# Substitutions in a minibinder against a putative restriction endonuclease domain

The target is a putative restriction endonuclease domain-containing protein from Actinomycetes.

Target sequence: MTAIPEPSESSKSSLPGVDHLLTITEYAELGEPESGYTELLEGRLLMSPSPGPGHNIALFELYLQVKPQLPRQLIAVPDIDVDLELAPLGAPATARRPDLVVVERAAVRRVDREGGLLKASDVRLVVEIVSPGSTRTDNVDKRGEYADAGIPHYWIVDITEPASLVACHLAGEFGYQDGGAVTGEFVTHDPFAVRVNLDALL

Starting binder sequence: VEYGIEYLPRGRVVVWARGRDLRRVLRVAVERFFRFLERLYRRFGNNIAVRVRVLVVYNRGEWWVYIYVYIRPRERERR

The predicted pose of the binder on its target:
């Protein structure tokens, strides 16, 4: 009798048997892929390649700048799934994995204890980092989705030199408004007082 | 044909129907959507803004129709 090596577990890149539209519960139970990452759009898995080193360095630098400026009840979390709460339980769902979120600290503790995903209702800010070599060129669609999810603030950070930031906010009826791209230094009081040196992102 | 209306936070409503016959599923979903829309405007009139999105899919041996209704208070323009 031949000993069988234990196979690798929990990989979204090899998810055989997913032949239907996924609910948020089914998505939360999937493992991570061996390479890249997944998101969920109306029940369909989306596969994306891993970001490159420049993107990841910029994300880490942005995190280091933002973290010390947060009010005590808020926490920054990189690279985490968010249930956009756009569908009822049991329906095909939408979940995104933004580069950085700022959320209520209590929500992180809940997810750590209970499992599942962070929820859009707990999120104050979503940040997406883009570059010319990035495969995250679908950020236009994400702008609509985050606004429909009711996330108050959305930053689009472009690390093409010179680095820039577009700060989007909910504006009454539907969608986001913004004041255009900022370079050099970004300063705001909403959703919290924060200053970002954009040139330091690369 | 099964159908329902689900109320979600932040002014979101989903009217849905499912079944094996797409034509019947569509008819039921649309009928329920228009009844809901009628009640909505009768109650709120011009004080709301509404955005609608429709998803029609075949899933797990059935047709599903989801009509997503996003409702917000209407903002007034200033002069």

All structures and outcomes here are computed rather than measured, and real binding may differ.

## Design 1: R10S

R10S is expected to leave binding about unchanged. In a binder loop, Arg10 rests against target Ser121 and Gly150. Serine touches target Ala149 instead, while binder Pro9 picks up target Glu85. These exchanges may balance out, and the starting binder remains the parent sequence.

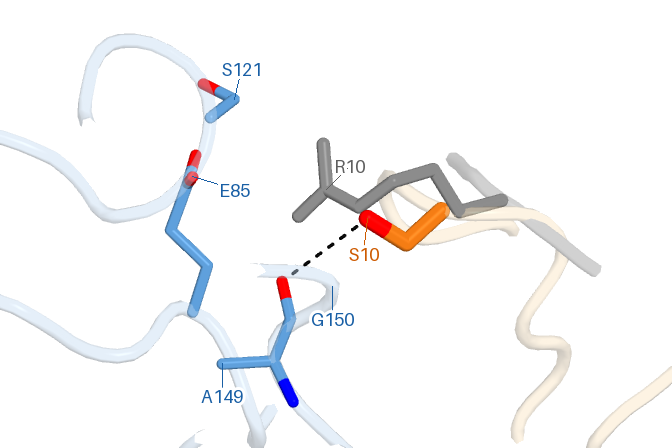
R10S, with the old side chain in gray, the new one in orange, and target Glu85, Ser121, Ala149 and Gly150 in blue. Throughout, dashed lines are the polar contacts of just the one model drawn; only those that persist from model to model count as bonds in the text.

## Design 2: R51E+R72K

The binder bearing R51E+R72K is predicted to fall far below the parent sequence. Binder Arg51, on strand 3, forms a salt bridge with target Asp148 and touches Phe174. Binder Arg72, on strand 4, meets target Glu173 and Phe174. The variant cannot be placed reliably on the target and is dropped. Repulsion between Glu51 and this acidic patch is plausible, but neither substitution is tested alone.

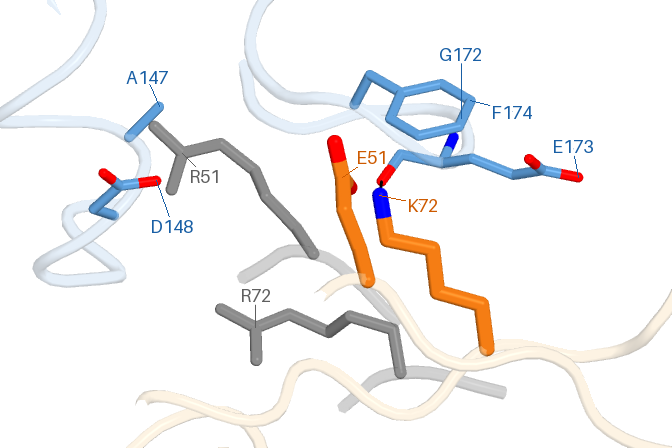
R51E+R72K near target Asp148, Glu173 and Phe174.

## Design 3: V14I

With V14I, predicted affinity improves. On binder strand 2, valine touches only target Pro88, whereas isoleucine also reaches Ala87. Its extra carbon probably fits this nonpolar stretch better while preserving the branched shape that suits a strand. Elsewhere, hydrogen bonds to the target backbone shift, with gains at binder Glu6 and Arg10 and a loss at Arg12. V14I is carried forward.

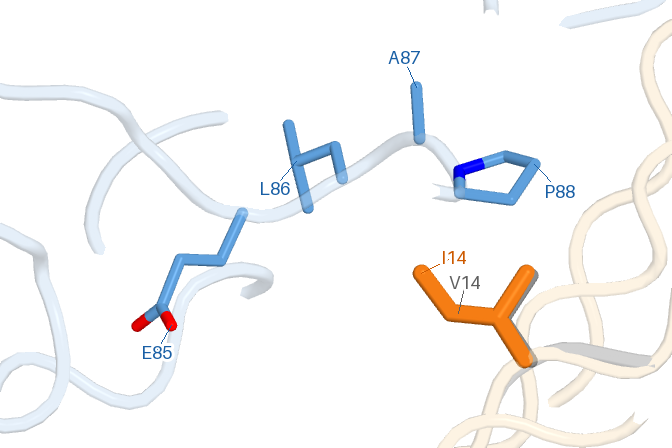
V14I beside target Ala87 and Pro88, with the old binder laid onto the new pose.

## Design 4: A49W

For A49W, the computed verdict is a loss. Ala49, on binder strand 3, lies against target Glu173 and Phe174. Tryptophan trades Phe174 for target Gly172, which binder Glu75 no longer touches. The large ring may be hard to accommodate beside this loop, and alanine stays.

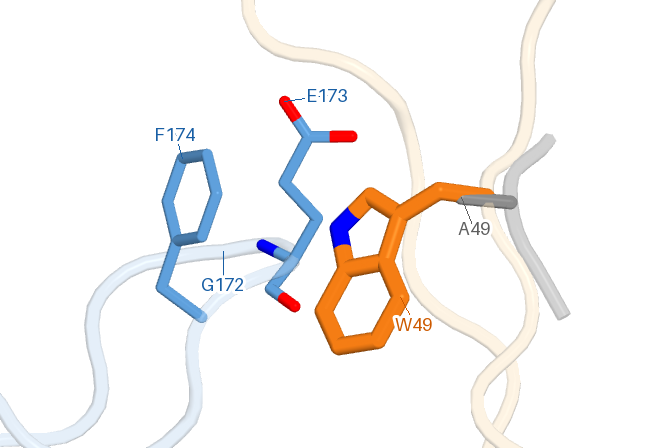
A49W beside target Gly172, Glu173 and Phe174.

## Design 5: L55T

Changing the binder by L55T has no clear net effect on modelled binding. Leu55, on binder strand 3, touches target Glu42, while the smaller threonine finds no lasting partner. A nonpolar contact with a charged residue may be worth little here. The parent sequence keeps leucine.

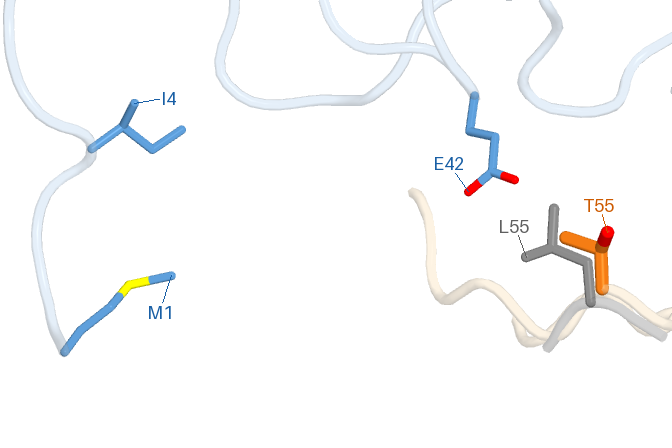
L55T with target Met1, Ile4 and Glu42.

## Design 6: R12Y

R12Y is expected to weaken binding greatly. From binder strand 2, Arg12 forms a salt bridge with target Glu85 and hydrogen bonds with Ser121 and the Ala149 backbone. With tyrosine, no dependable bound arrangement emerges. A neutral, rigid ring presumably cannot replace arginine's flexible reach and multiple hydrogen bond donors. Arg12 is retained.

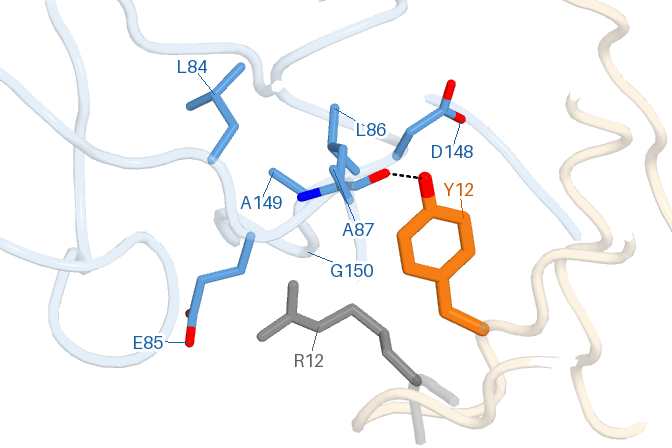
R12Y among target Glu85, Leu86, Asp148 and Ala149.

## Design 7: Y68R

The binder bearing Y68R outperforms the parent sequence in the prediction. Tyr68, on binder strand 4, leans on target Leu86 and hydrogen bonds to the Asp148 backbone. Arginine preserves the leucine contact and forms a salt bridge with Asp148, whose backbone now bonds to binder Tyr70. A long side chain with a positive tip seems suited to this mixed nonpolar and acidic surface. Y68R joins the parent sequence.

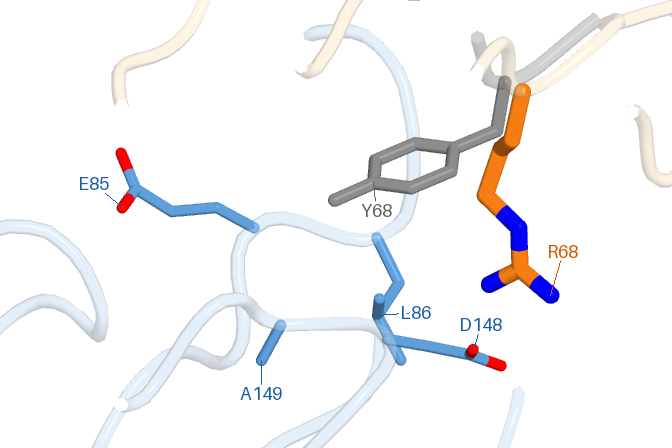
Y68R with target Leu86 and Asp148.

## Design 8: W64Q

With W64Q, predicted affinity worsens sharply. Trp64, on binder strand 4, covers target Pro88, Gly90 and Ala91, whereas glutamine only grazes target Pro92. This loop of small residues likely favors a broad aromatic face that a slim, polar side chain cannot supply. Tryptophan stays.

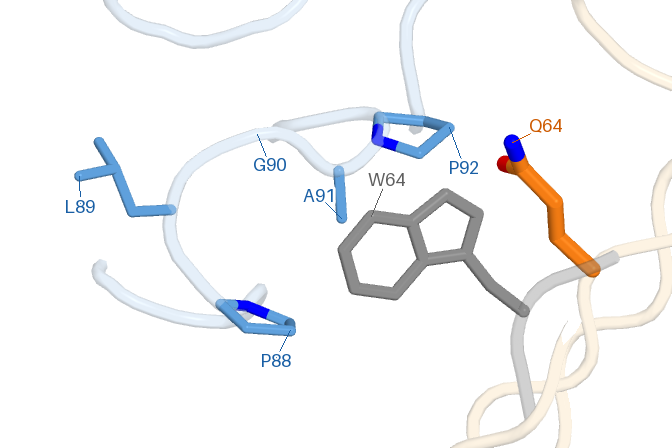
W64Q along the target loop from Pro88 to Pro92.

## Design 9: P9L

For P9L, the computed verdict is neutral. Proline and leucine both touch target Ser121 from binder strand 1, so the added bulk finds no new partner. Nearby, binder Arg12 regains its salt bridge to target Glu85 but loses its hydrogen bond to Ser121 and its contact with Gly150. The substitution is not kept.

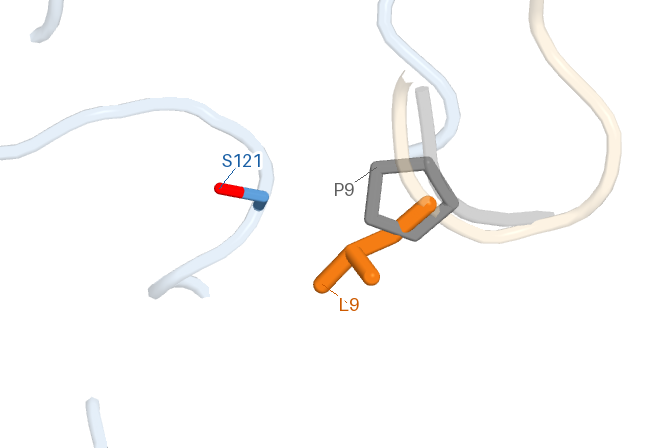
P9L next to target Ser121.

## Design 10: E6K

Changing the binder by E6K makes little difference to modelled binding. Glu6, on binder strand 1, touches target Pro88 and hydrogen bonds to the Leu89 backbone. Lysine bonds to the backbone of target Ala87 instead. These partners are uncharged, which may explain why reversing the charge is tolerated. The parent sequence stands.

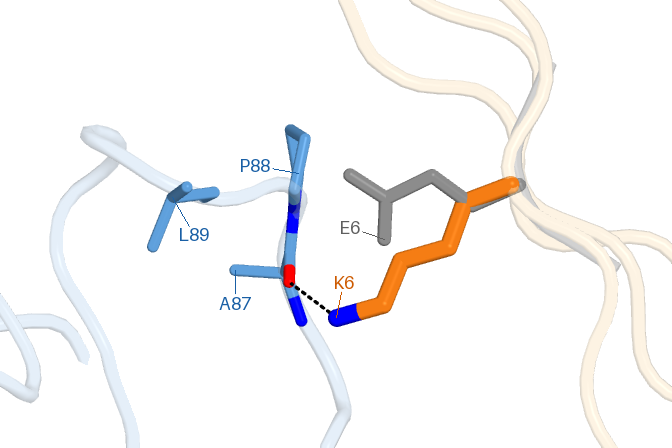
E6K near target Ala87, Pro88 and Leu89.

## Design 11: Y66I

Y66I is expected to strengthen binding. On binder strand 4, tyrosine meets target Ala87 and Pro88, while isoleucine keeps only Pro88, so the local contacts do not explain the gain. The smaller side chain may let the sheet settle differently: among other shifts, binder Ile14 moves from target Pro88 to Leu86, and binder Arg12 pairs with target Glu85. Y66I is carried forward.

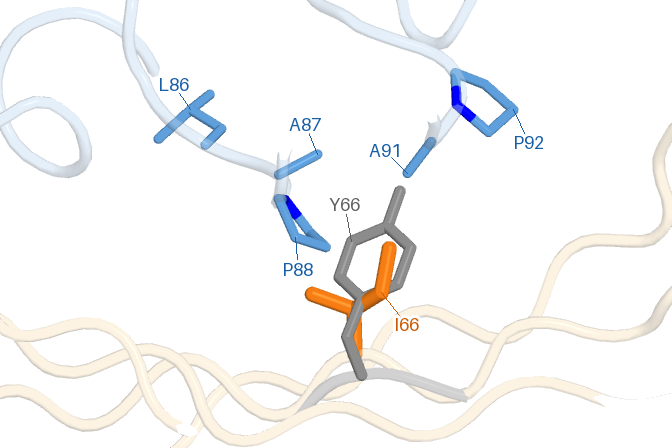
Y66I with target Leu86, Ala87 and Pro88.

## Design 12: R68W

The binder bearing R68W is predicted to underperform the parent sequence by a wide margin. Binder Arg68 now shows only its contact with target Leu86, so a broken salt bridge at this position cannot be assumed. Tryptophan keeps that contact and even adds a hydrogen bond to the Leu86 backbone. Its bulk may disturb other residues, since binder Arg12 loses its salt bridge to target Glu85 and binder Arg53 shifts from target Asp148 toward Glu42. Arginine stays.

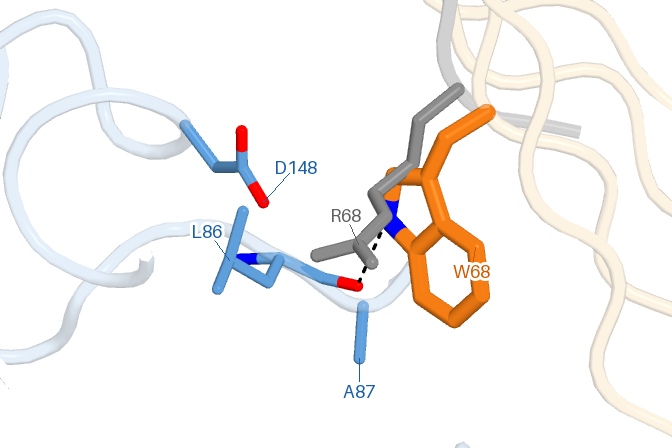
R68W beside target Leu86, Ala87 and Asp148.

## Design 13: E6V+R51M

With E6V+R51M, predicted affinity improves. On binder strand 1, Val6 only brushes target Pro88, which glutamate contacts more fully. On strand 3, Met51 preserves arginine's contact with target Phe174. Binder Arg51 has no salt bridge in this parent sequence, so a flexible nonpolar chain may suit the aromatic ring better. Neither substitution can be credited alone, and both are carried forward.

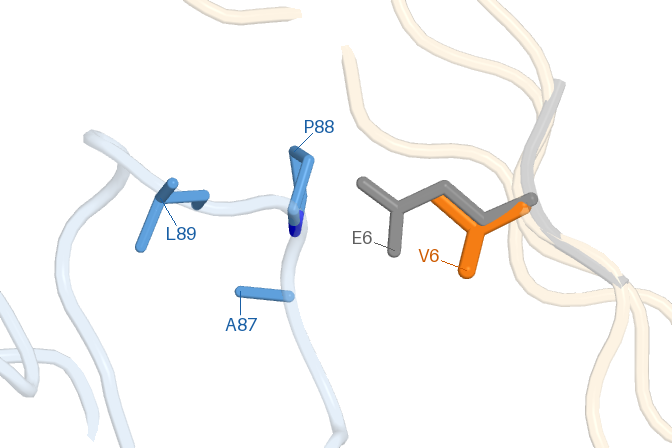
E6V near target Ala87, Pro88 and Leu89.

## Design 14: Y70W

For Y70W, the computed verdict is neither gain nor loss. From binder strand 4, both side chains lie against target Asp148 and Phe174 and hydrogen bond to the Asp148 backbone. Each offers an aromatic ring with a donor, which probably makes them interchangeable here. The parent sequence keeps tyrosine.

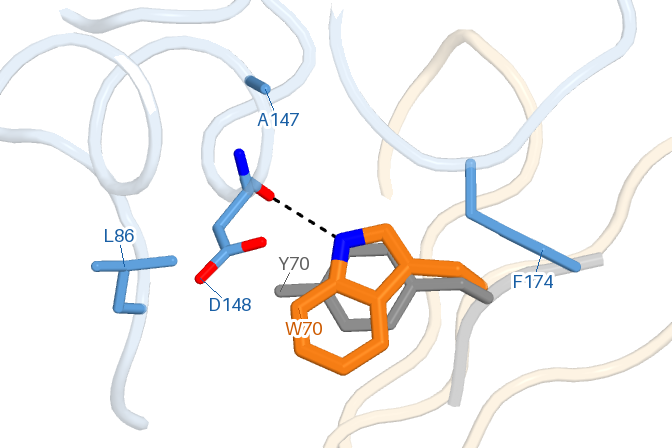
Y70W with target Asp148 and Phe174.

## Design 15: P9I

Changing the binder by P9I leaves modelled binding much the same. Like proline and leucine at this strand 1 position, isoleucine touches only target Ser121, suggesting little preference among these nonpolar shapes. Proline stays.

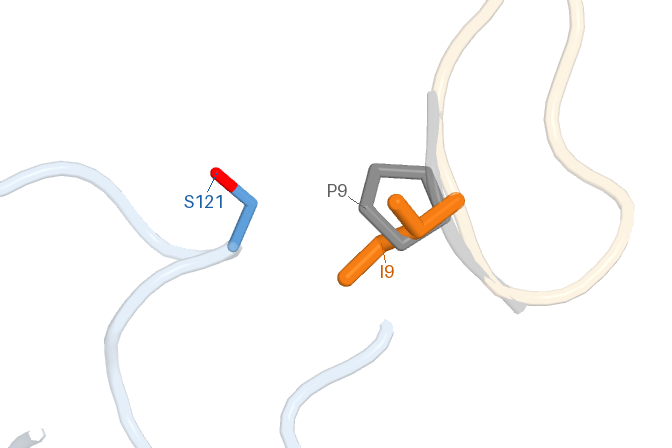
P9I beside target Ser121.

## Design 16: E75P

E75P is expected to have little effect on binding. Glu75, in a binder loop, is only just within reach of target Glu173, and proline makes no persistent contact. There is apparently little to lose here, and the parent sequence is unchanged.

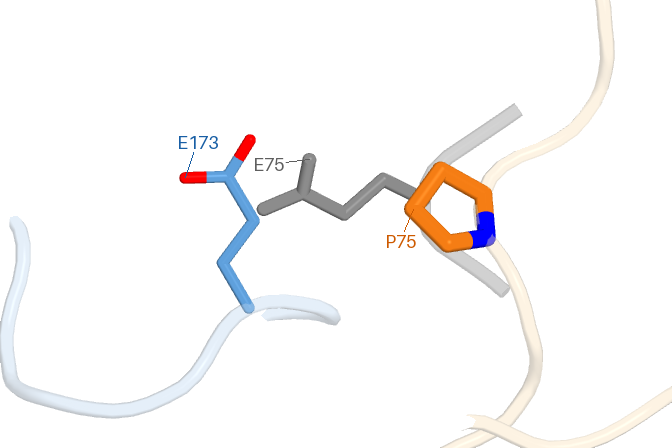
E75P near target Glu173.

## Design 17: I14S

The binder bearing I14S underperforms the parent sequence in the prediction. Ile14, on binder strand 2, nestles against target Leu86 and Ala87, while the small, polar serine holds neither. Together with V14I, this suggests that the position rewards nonpolar reach. Isoleucine is retained.

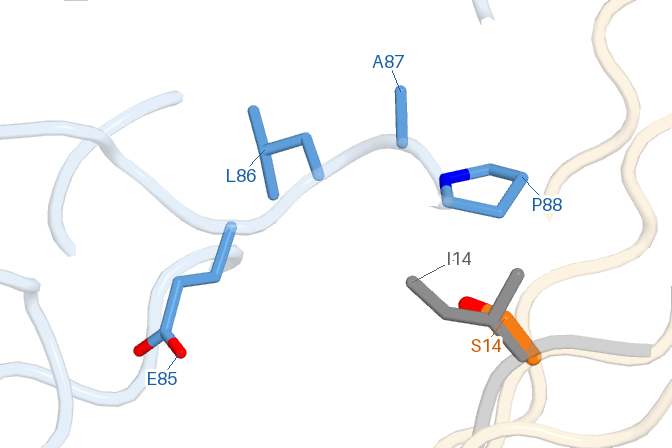
I14S along the target loop from Glu85 to Pro88.

## What this target wants from a binder

The best overall is design 13, which carries E6V+V14I+R51M+Y66I+Y68R. It is predicted to bind far better than the starting binder, with a confidently modelled interface.

Final sequence: VEYGIVYLPRGRVIVWARGRDLRRVLRVAVERFFRFLERLYRRFGNNIAVMVRVLVVYNRGEWWVIIRVYIRPRERERR

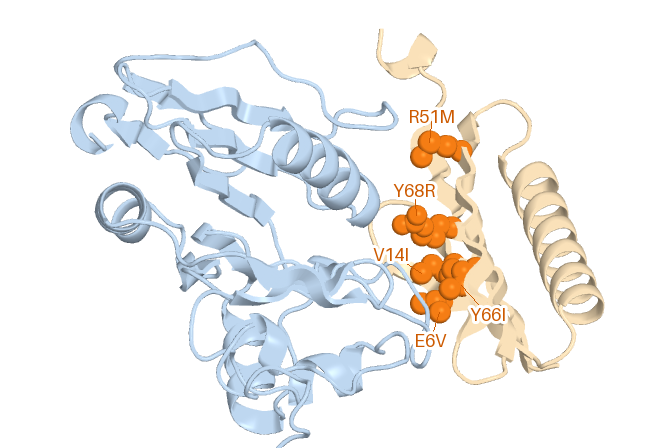
The final complex, with the target in pale blue, the binder in pale orange and side chains that differ from the start as orange spheres.

Along the target loop from Leu86 to Pro92, the predictions favor nonpolar binder side chains of particular sizes: a broad tryptophan at 64, and isoleucine over valine at 14 and over tyrosine at 66.

Around target Glu85, Leu86, Asp148 and Ala149, they favor arginine at binder positions 12 and 68. Salt bridges there come and go, so shape and hydrogen bonding may matter as much as charge. In the final complex, Arg12 bonds to the target backbone and Arg68 lies against Leu86.

Beside target Phe174, the favored binder has a small alanine at 49 and an aromatic hydrogen bond donor at 70. Its Met51 and Arg72 also meet that ring, although both positions are varied only in paired substitutions.

Binder positions 6, 9, 10, 55 and 75 tolerate the single substitutions tried. The predictions argue against smaller polar residues at 14 and 64, tyrosine at 12, tryptophan at 49 or 68, and the combination R51E+R72K.